# Side chains at the interface of a nanobody and a Streptomyces regulator

The target was a transcriptional regulator from an unclassified Streptomyces, possibly a single domain of it.

Target sequence: MTSRHEVRLHRMGRWWALDVPGLDLHSQCRTLDEAEVLARDLIAEASGTAPERVAVHLVVPELAPELDAVAGARRRREAAVAAEREAVAAAVRILVDTLGIGQGDVSRLLGLSPDEVAQLTPRPVSRSGAAHLSRVAPPGLPRPRPTTARRPHGVSHGGPSPR

Starting nanobody, numbered sequentially rather than by an antibody scheme: QVQLQESGGGLVQAGGSLRLSCAASGRTSSIYIVGWFRQAPGKEREFVAAIQWKSRITYDADSVKGRFAISRDNAKNTVYLQMNSLKPEDTAVYYCAAWTQPFVDIENGDYAYWGQGTQVTVSS

Computed backbone of the complex, before any changes:
């Protein structure tokens, strides 16, 4: 069973000072990689276990506000990406399945590259439901997203996606 | 209360080797770190190398990296400085120093306990 230990660090000039609460262990080192190895070895010696069975969790309490702010911003970005993905998928379902709109027009309406639309489009459904699509008022056109407009990068040099 | 005594200094030709010893006595269980410093005439004392007492993690100055190695015998209260590939610029009085509280600015801190020093002279 791997034991888990909190290891507290603070900056002291060019050094990381480390401290393991509850074990009265203290040391210092130049880098966080060194801190992890050092903490594991000290805890293993103090607890009589193999270093491989010690898990350390490095914390820097004096930097917690800054680190928490970065983590929070990352979570908000990830949630926004997920929400966009969900909204795009829902829109593609309506545009293709309910309204029968072709992939080129879907790409323009959603501001996605043709590759992105192809990846989000299910296999074409032959002739299902298309007869009932004519009356949804179109939303305003989104601005096209900047895409990989650079010519040489893709796997296909000149051709659009096949149909 | 820690007492430190350096030994092993002397005269050596450039390219040669010496091993310095720093014998600690007194309350040696309280030692957190031991450092070696050197001072040439007319110059400020400079950091050479240090070893944490318990963990034996070592640090060395850029000017001696690859040439000097600090170590501690597991069972002894003695710290060694192995000096190889000696240069005339290494000529100085070498001091060992100890700190007994957790955490010190290893290179620039005011260590509480100092030895008397041992002369190292490297001739060209």
């Amino acid at each position: 069973m791997t034991s888990r230990h909190e290891v507290r660090l603070h900056r002291m000039g060019r050094w990381w000072a480390l401290d393991v609460p509850g074990l009265d262990l203290h040391s210092q080192c130049r880098t966080l990689d060194e801190a992890e190895v050092l903490a594991r070895d000290l805890i293993a010696e103090a607890s009589g276990t193999a270093p491989e069975r010690v898990a350390v969790h490095l914390v820097v309490p004096e930097l917690a506000p800054e680190l928490d702010a970065v983590a929070g911003a990352r979570r908000r970005r990830e949630a926004a990406v997920a929400a966009e993905r969900e909204a795009v998928a829902a829109a593609v379902r309506i545009l293709v399945d309910t309204l029968g709109i072709g992939q080129g027009d879907v790409s323009r309406l959603l501001g996605l590259s043709p590759d992105e639309v192809a990846q989000l489009t299910p296999r074409p459904v032959s002739r299902s439901g298309a007869a009932h699509l004519s009356r949804v008022a179109p939303p305003g056109l989104p601005r096209p997203r900047p895409t990989t407009a650079r010519r040489p990068h893709g796997v296909s040099h000149g051709g659009p996606s096949p149909r | 209360q820690v007492q430190l005594q350096e030994s092993g200094g002397g005269l050596v030709q450039a390219g040669g080797s010496l091993r310095l010893s720093c014998a600690a006595s007194g309350r040696t269980s309280s030692i957190y770190i031991v450092g070696w410093f050197r001072q040439a005439p007319g110059k400020e004392r400079e950091f050479v190398a240090a070893i944490q007492w318990k963990s034996r993690i070592t640090y060395d100055a850029d000017s001696v990296k690859g040439r000097f190695a600090i170590s501690r015998d597991n069972a002894k209260n003695t710290v060694y400085l192995q000096m190889n590939s000696l240069k005339p610029e290494d000529t100085a009085v070498y001091y060992c120093a100890a700190w007994t509280q957790p955490f010190v600015d290893i290179e620039n801190g005011d260590y509480a306990y100092w030895g008397q020093g041992t002369q190292v002279t490297v001739s060209s």

All structures and binding outcomes here were predicted by computation, and none was measured.

## CDR3 and the target's strands

Trial 1 made the binder edits p.Ile33Gln + p.Phe103Ile. Ile33, in CDR1, had no steady target contact, while Phe103, in CDR3, lay against target His10, Met12, Ala17, Leu18, His26 and Ser27. With these edits, affinity was predicted to decrease, and the starting design was kept. No reliable binding arrangement emerged. Isoleucine may have covered too little of the ring's broad patch, although neither edit was tested alone.

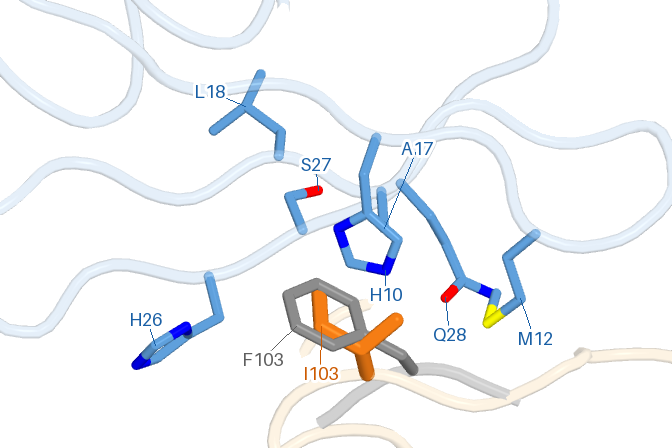
The p.Phe103Ile edit, with the old side chain gray, the new one orange and target residues, including Met12, Ala17 and His26, blue. The close-ups each come from a single predicted structure, whose polar contacts are dashed; the text follows the consensus of the predictions, so the two can differ.

Trial 2 tried p.Tyr32Phe + p.Phe103Glu, changing the same CDR3 ring along with CDR1's Tyr32, which touched target His26 and Gln28 and hydrogen-bonded to the latter. This variant was a weaker predicted binder than the best design so far. Its placement was uncertain, but losing the tyrosine hydroxyl and bringing a charge toward nonpolar Met12 and Ala17 were both plausible costs.

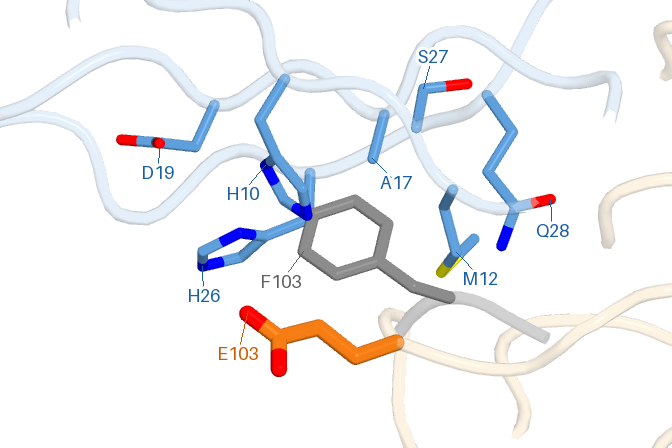
The p.Phe103Glu edit beside target Met12, Ala17 and His26.

Trial 3 combined p.Tyr32Leu + p.Ile106Leu. Both old residues touched target Gln28, and Ile106, in CDR3, also rested on target Trp15. Built from the best design so far, the variant was modelled as the weaker binder. Its contacts could not be assigned. Leucine could not supply Tyr32's side-chain hydrogen bond, and its different branching may have fitted poorly at 106.

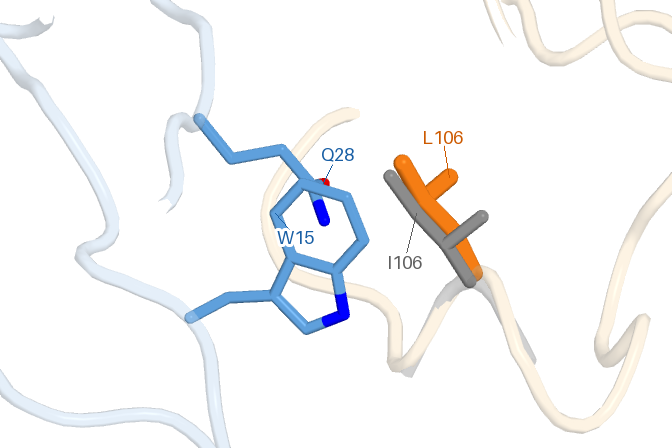
The p.Ile106Leu edit with target Trp15 and Gln28.

Trial 4 introduced p.Ile57Trp + p.Val104Tyr. Ile57, in CDR2, leaned on Leu38 of a target helix, and the backbone of CDR3's Val104 hydrogen-bonded to target Gln28. The edits rendered the binder less potent in the prediction. It found no dependable position, perhaps because the aromatic side chains needed more room than these sites offered.

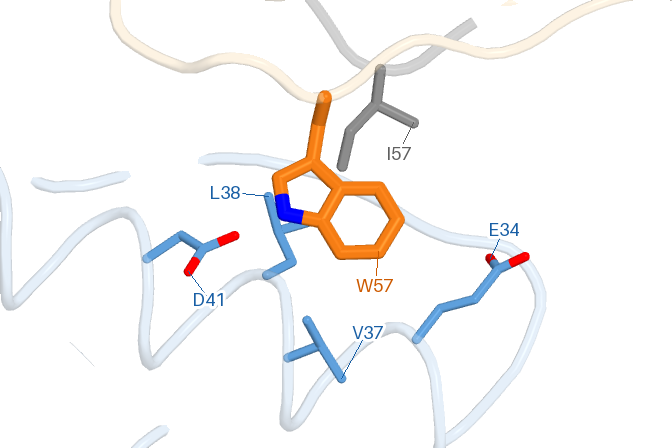
The p.Ile57Trp edit near target Glu34, Val37, Leu38 and Asp41.

## Around target Trp15 and Gln28

Trial 5 made p.Asp105Tyr + p.Ile106Met in CDR3. Asp105 only grazed target Met12 and Trp15, whereas Ile106 sat against Trp15 and Gln28. The predicted annotation was affinity-reducing. With no trustworthy complex to inspect, the lost charge, added bulk and greater flexibility of methionine all remained possible causes.

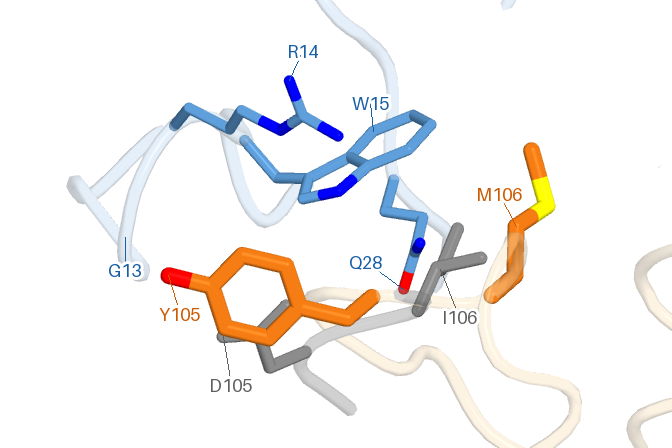
The p.Asp105Tyr + p.Ile106Met edits near target Arg14, Trp15 and Gln28.

Trial 6 tested p.Tyr59Lys + p.Val104Thr + p.Asp105Trp. Tyr59, in CDR2, rested on target Trp15 and hydrogen-bonded to the backbone of Gln28. Val104 also bonded to Gln28, while Asp105 made only glancing contact. With these edits, affinity was expected to fall. The variant could not be placed reliably; lysine may have been a poor substitute for a ring beside Trp15, but three edits shared the result.

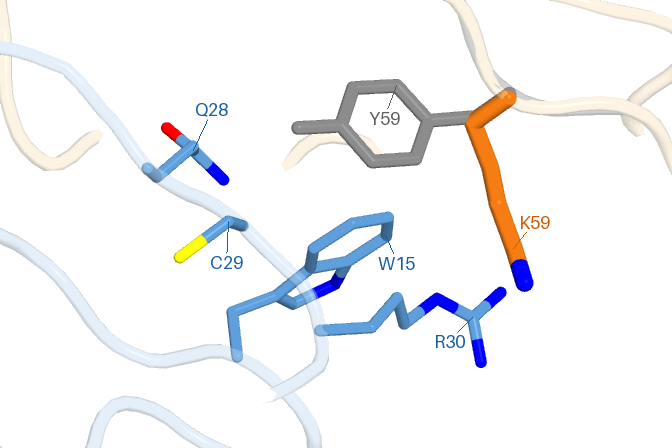
The p.Tyr59Lys edit, overlaid on the earlier design's pose, with target Trp15, Gln28 and Arg30.

Trial 7 used p.Tyr59Asp + p.Asp105Asn, again replacing the tyrosine on target Trp15 and Gln28 and the lightly engaged aspartate. This variant was computed to bind more weakly than the best design so far. Its geometry was unresolved, though aspartate at 59 was probably too short to reproduce tyrosine's packing and hydrogen bond.

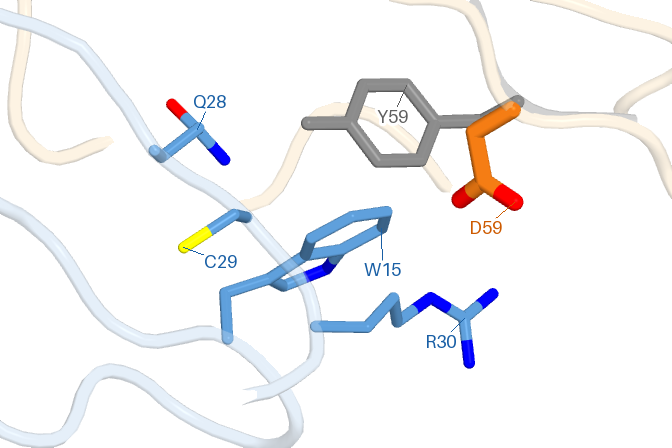
The p.Tyr59Asp edit, overlaid on the earlier design's pose, with target Trp15, Gln28 and Arg30.

Trial 8 paired p.Phe103Pro + p.Ile106Tyr, altering the contacts with the target's Met12 patch and with Trp15 and Gln28, respectively. Made from the best design so far, it was the weaker predicted binder. No convincing complex formed. Proline may have constrained the loop while removing packing surface, and tyrosine may have crowded Trp15.

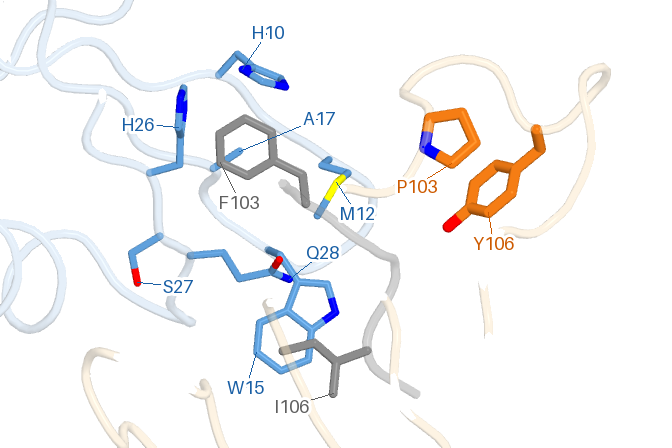
The p.Phe103Pro + p.Ile106Tyr edits, overlaid on the earlier design's pose, with target Met12, Trp15, His26 and Gln28.

Trial 9 made p.Gln52Leu + p.Val104Phe. Gln52, in CDR2, touched and hydrogen-bonded to target Ser27, and Val104 held Gln28 through its own backbone. The edits lowered the binder's modelled potency. Its position was uncertain, and either the lost polar group at 52 or the bulk at 104 could have been responsible.

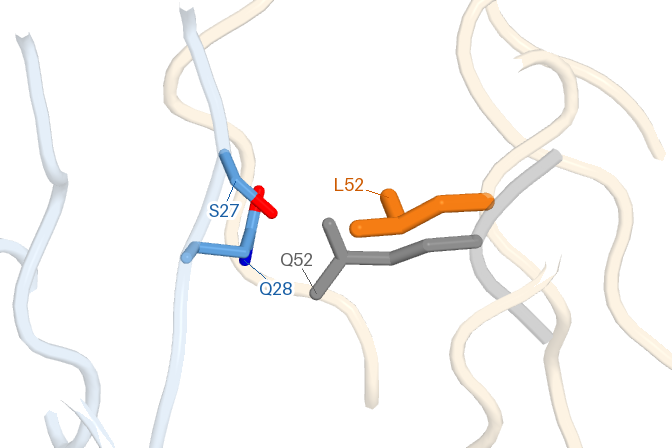
The p.Gln52Leu edit beside target Ser27 and Gln28.

Trial 10 tried p.Tyr32Thr + p.Phe103Gln, replacing two rings that both touched target His26. The pair was annotated as likely affinity-reducing. New contacts could not be trusted, but the smaller polar side chains presumably covered the target's strands less well.

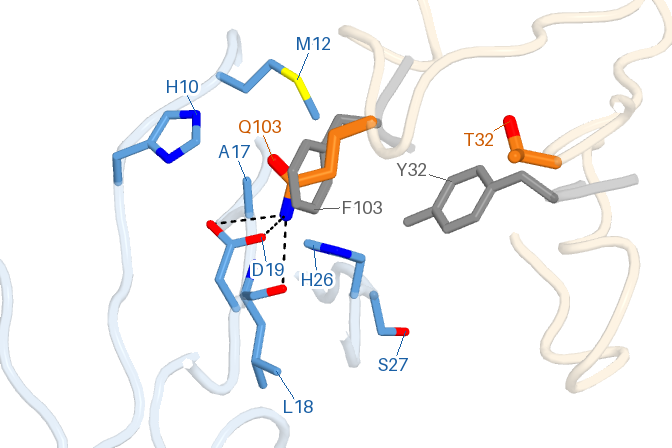
The p.Tyr32Thr + p.Phe103Gln edits near target Met12, Ala17 and His26.

Trial 11 combined p.Gln52Asn + p.Val104Tyr + p.Glu107Asp. Gln52 and Val104 bonded to target Ser27 and Gln28, respectively, while CDR3's Glu107 lay on Trp15 and formed a salt bridge with Arg30. With these edits, predicted affinity decreased, so the starting design remained the best so far. No binding mode was clear. The shorter residues at 52 and 107 may have lacked reach, or tyrosine may have been too large.

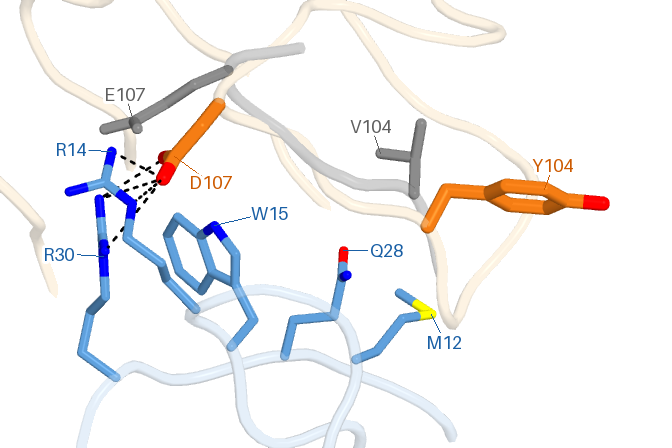
The p.Val104Tyr + p.Glu107Asp edits with target Trp15, Gln28 and Arg30.

Trial 12 introduced p.Pro102Ser + p.Asp105Glu in CDR3. Pro102 rested on target His26, and Asp105 brushed Met12 and Trp15. In predicted binding, this variant was about the same as the best design so far, and it was not carried forward.

Ser102 only grazed His26 and Gln28, but Glu105 hydrogen-bonded to Trp15. Binder Gln52 reached target Leu38, and binder Lys54 reached Leu42 and Glu45. Meanwhile Tyr59 lost its bond to Gln28, and Phe103 left Leu18 and Ser27. The gains and losses seemingly cancelled.

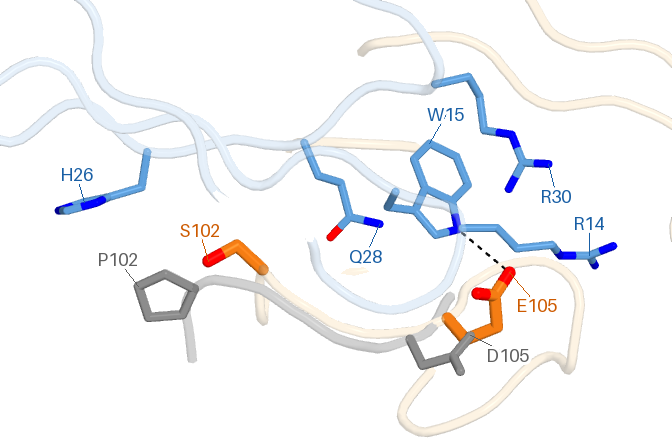
The p.Pro102Ser + p.Asp105Glu edits with target Trp15, His26 and Gln28.

## CDR2 and the target's helix

Trial 13 made p.Gln52His + p.Thr58Ser in CDR2. Gln52 hydrogen-bonded to target Ser27, while Thr58 had no lasting contact. Built from the best design so far, this variant was by far the stronger predicted binder, and both edits were kept.

His52 hydrogen-bonded to the backbone of target Gln28 and lay against Leu38, while Ser58 just brushed Glu34. Binder Ser55 gained packing and a hydrogen bond with target Asp41, and binder Arg56 settled on Val37, although Phe103 lost Leu18 and Ser27. Histidine's flat, polar ring plausibly let one residue engage both strand and helix, but its effect was not separated from that of Ser58.

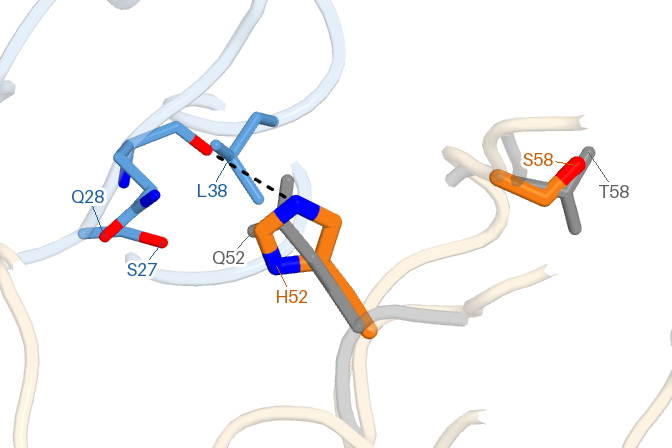
The p.Gln52His + p.Thr58Ser edits, with the old binder overlaid on the new pose, beside target Ser27, Gln28 and Leu38.

Trial 14 tested p.Arg56Ile + p.Ile57Val. Arg56 touched target Val37 and held Asp41 by both a salt bridge and a backbone hydrogen bond. Ile57 lay against target Glu34, Val37 and Leu38. The edits rendered the binder more potent in the model and were carried forward.

Ile56 kept the packing and backbone bond without the salt bridge, and Val57 kept the same partners. Compact branched side chains may have suited the helix surface, but the contacts did not explain the gain.

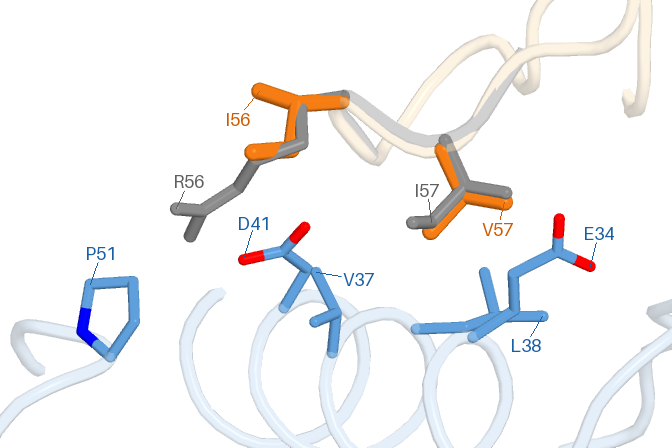
The p.Arg56Ile + p.Ile57Val edits with target Glu34, Val37, Leu38 and Asp41.

## The Met12 patch and the surrounding binder loops

Trial 15 combined p.Ile33Gln + p.Val57Ile + p.Phe103Ile. Ile33 had no steady partner, and Val57 sat on the target helix. Phe103 now touched target Met12, Ala17 and His26, with its backbone bonded to Gln28. The computed annotation was affinity-reducing, and the edits were dropped.

Gln33 grazed Gln28, Ile57 kept the helix contacts, and Ile103 lay on Met12, Ala17 and Gln28. Binder His52 gained a hydrogen bond to Ser27, but Tyr32 lost its packing there and its hydrogen bonds to Gln28. These shifts did not single out a cause.

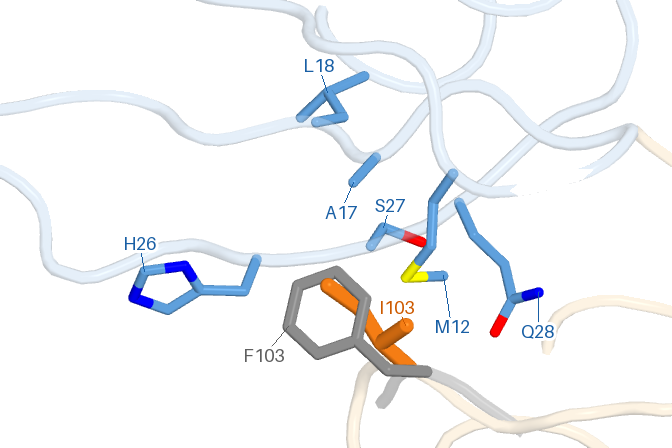
The p.Phe103Ile edit with target Met12, Ala17, His26 and Gln28.

Trial 16 tried p.Ile56Arg + p.Phe103Ile. Ile56 engaged target Val37 and Asp41, and Phe103 covered Met12, Ala17 and His26. With this pair, affinity was predicted to decrease, leaving the trial 14 design in place.

Arg56 restored the salt bridge to Asp41, binder Tyr59 reached target Glu34, and binder Asp105 hydrogen-bonded to Trp15. Ile103 kept the backbone bond to Gln28 but none of the ring's packing, a loss that may have outweighed those gains.

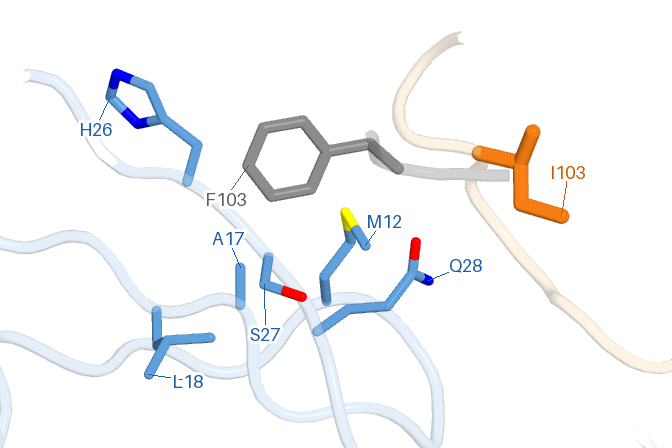
The p.Phe103Ile edit near target Met12, Ala17, His26 and Gln28.

Trial 17 made p.Ile33Gln + p.Ile56Arg + p.Phe103Ile. As before, Ile33 lacked a steady contact, Ile56 met target Val37 and Asp41, and Phe103 covered the Met12 patch. This variant was a stronger predicted binder than the best design so far, and it was kept.

Ile103 rested on Met12 and Ala17, and Arg56 bridged to Asp41. Binder Asp105 gained a salt bridge with target Arg14, Glu107 gained packing on Trp15, and Tyr59 reached Glu34. Tyr32 again lost its Ser27 packing and Gln28 bonds, so that loss alone was unlikely to explain trial 15. Only p.Ile33Gln separated this variant from trial 16. Because Gln33 merely brushed Gln28, it probably helped indirectly, perhaps by shifting the loops. The setting evidently mattered, since Gln33 and Ile103 had also appeared together in trials 1 and 15, with different CDR2 sequences.

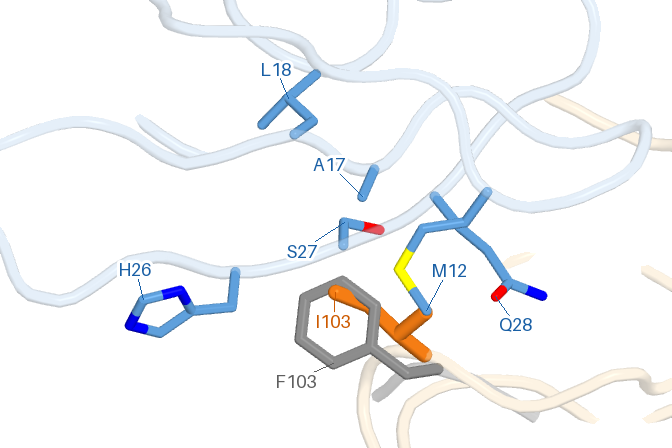
The p.Phe103Ile edit beside target Met12, Ala17, His26 and Gln28.

## The whole interface

The trial 17 design was the best overall, predicted to bind far better than the start and modelled with a confident interface. It carried p.Ile33Gln + p.Gln52His + p.Ile57Val + p.Thr58Ser + p.Phe103Ile.

Final sequence: QVQLQESGGGLVQAGGSLRLSCAASGRTSSIYQVGWFRQAPGKEREFVAAIHWKSRVSYDADSVKGRFAISRDNAKNTVYLQMNSLKPEDTAVYYCAAWTQPIVDIENGDYAYWGQGTQVTVSS

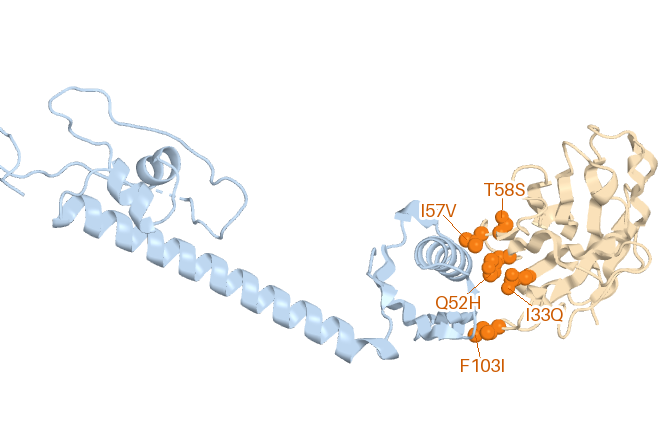
The whole final complex, with the target pale blue, the binder pale orange and side chains that differ from the start as orange spheres.

The predictions favored a binder that engaged the target's helix and strands together. In CDR2, this meant a polar ring at 52 between target Gln28 and Leu38, a small hydrogen-bonding residue at 55 for Asp41, and a compact nonpolar residue at 57. Position 56 could touch Val37 and bond to Asp41 through its backbone as either arginine or isoleucine. Tyr59 supplied a ring against Trp15 and a hydrogen bond to Gln28's backbone.

In CDR3, the predictions favored nonpolar packing at 103 on target Met12 and Ala17 and at 106 on Trp15, a backbone bond from Val104 to Gln28, and acidic residues at 105 and 107 facing the target's Arg14 and Arg30. Pro102 touched His26 but appeared replaceable, whereas isoleucine at 103 was favored only with Gln33 and the final CDR2. The predictions disfavored variants with polar residues or proline at 103, aromatic bulk at 57 or 104 to 106, or a charge at 59, although each of these was tested only alongside other edits and in the starting design.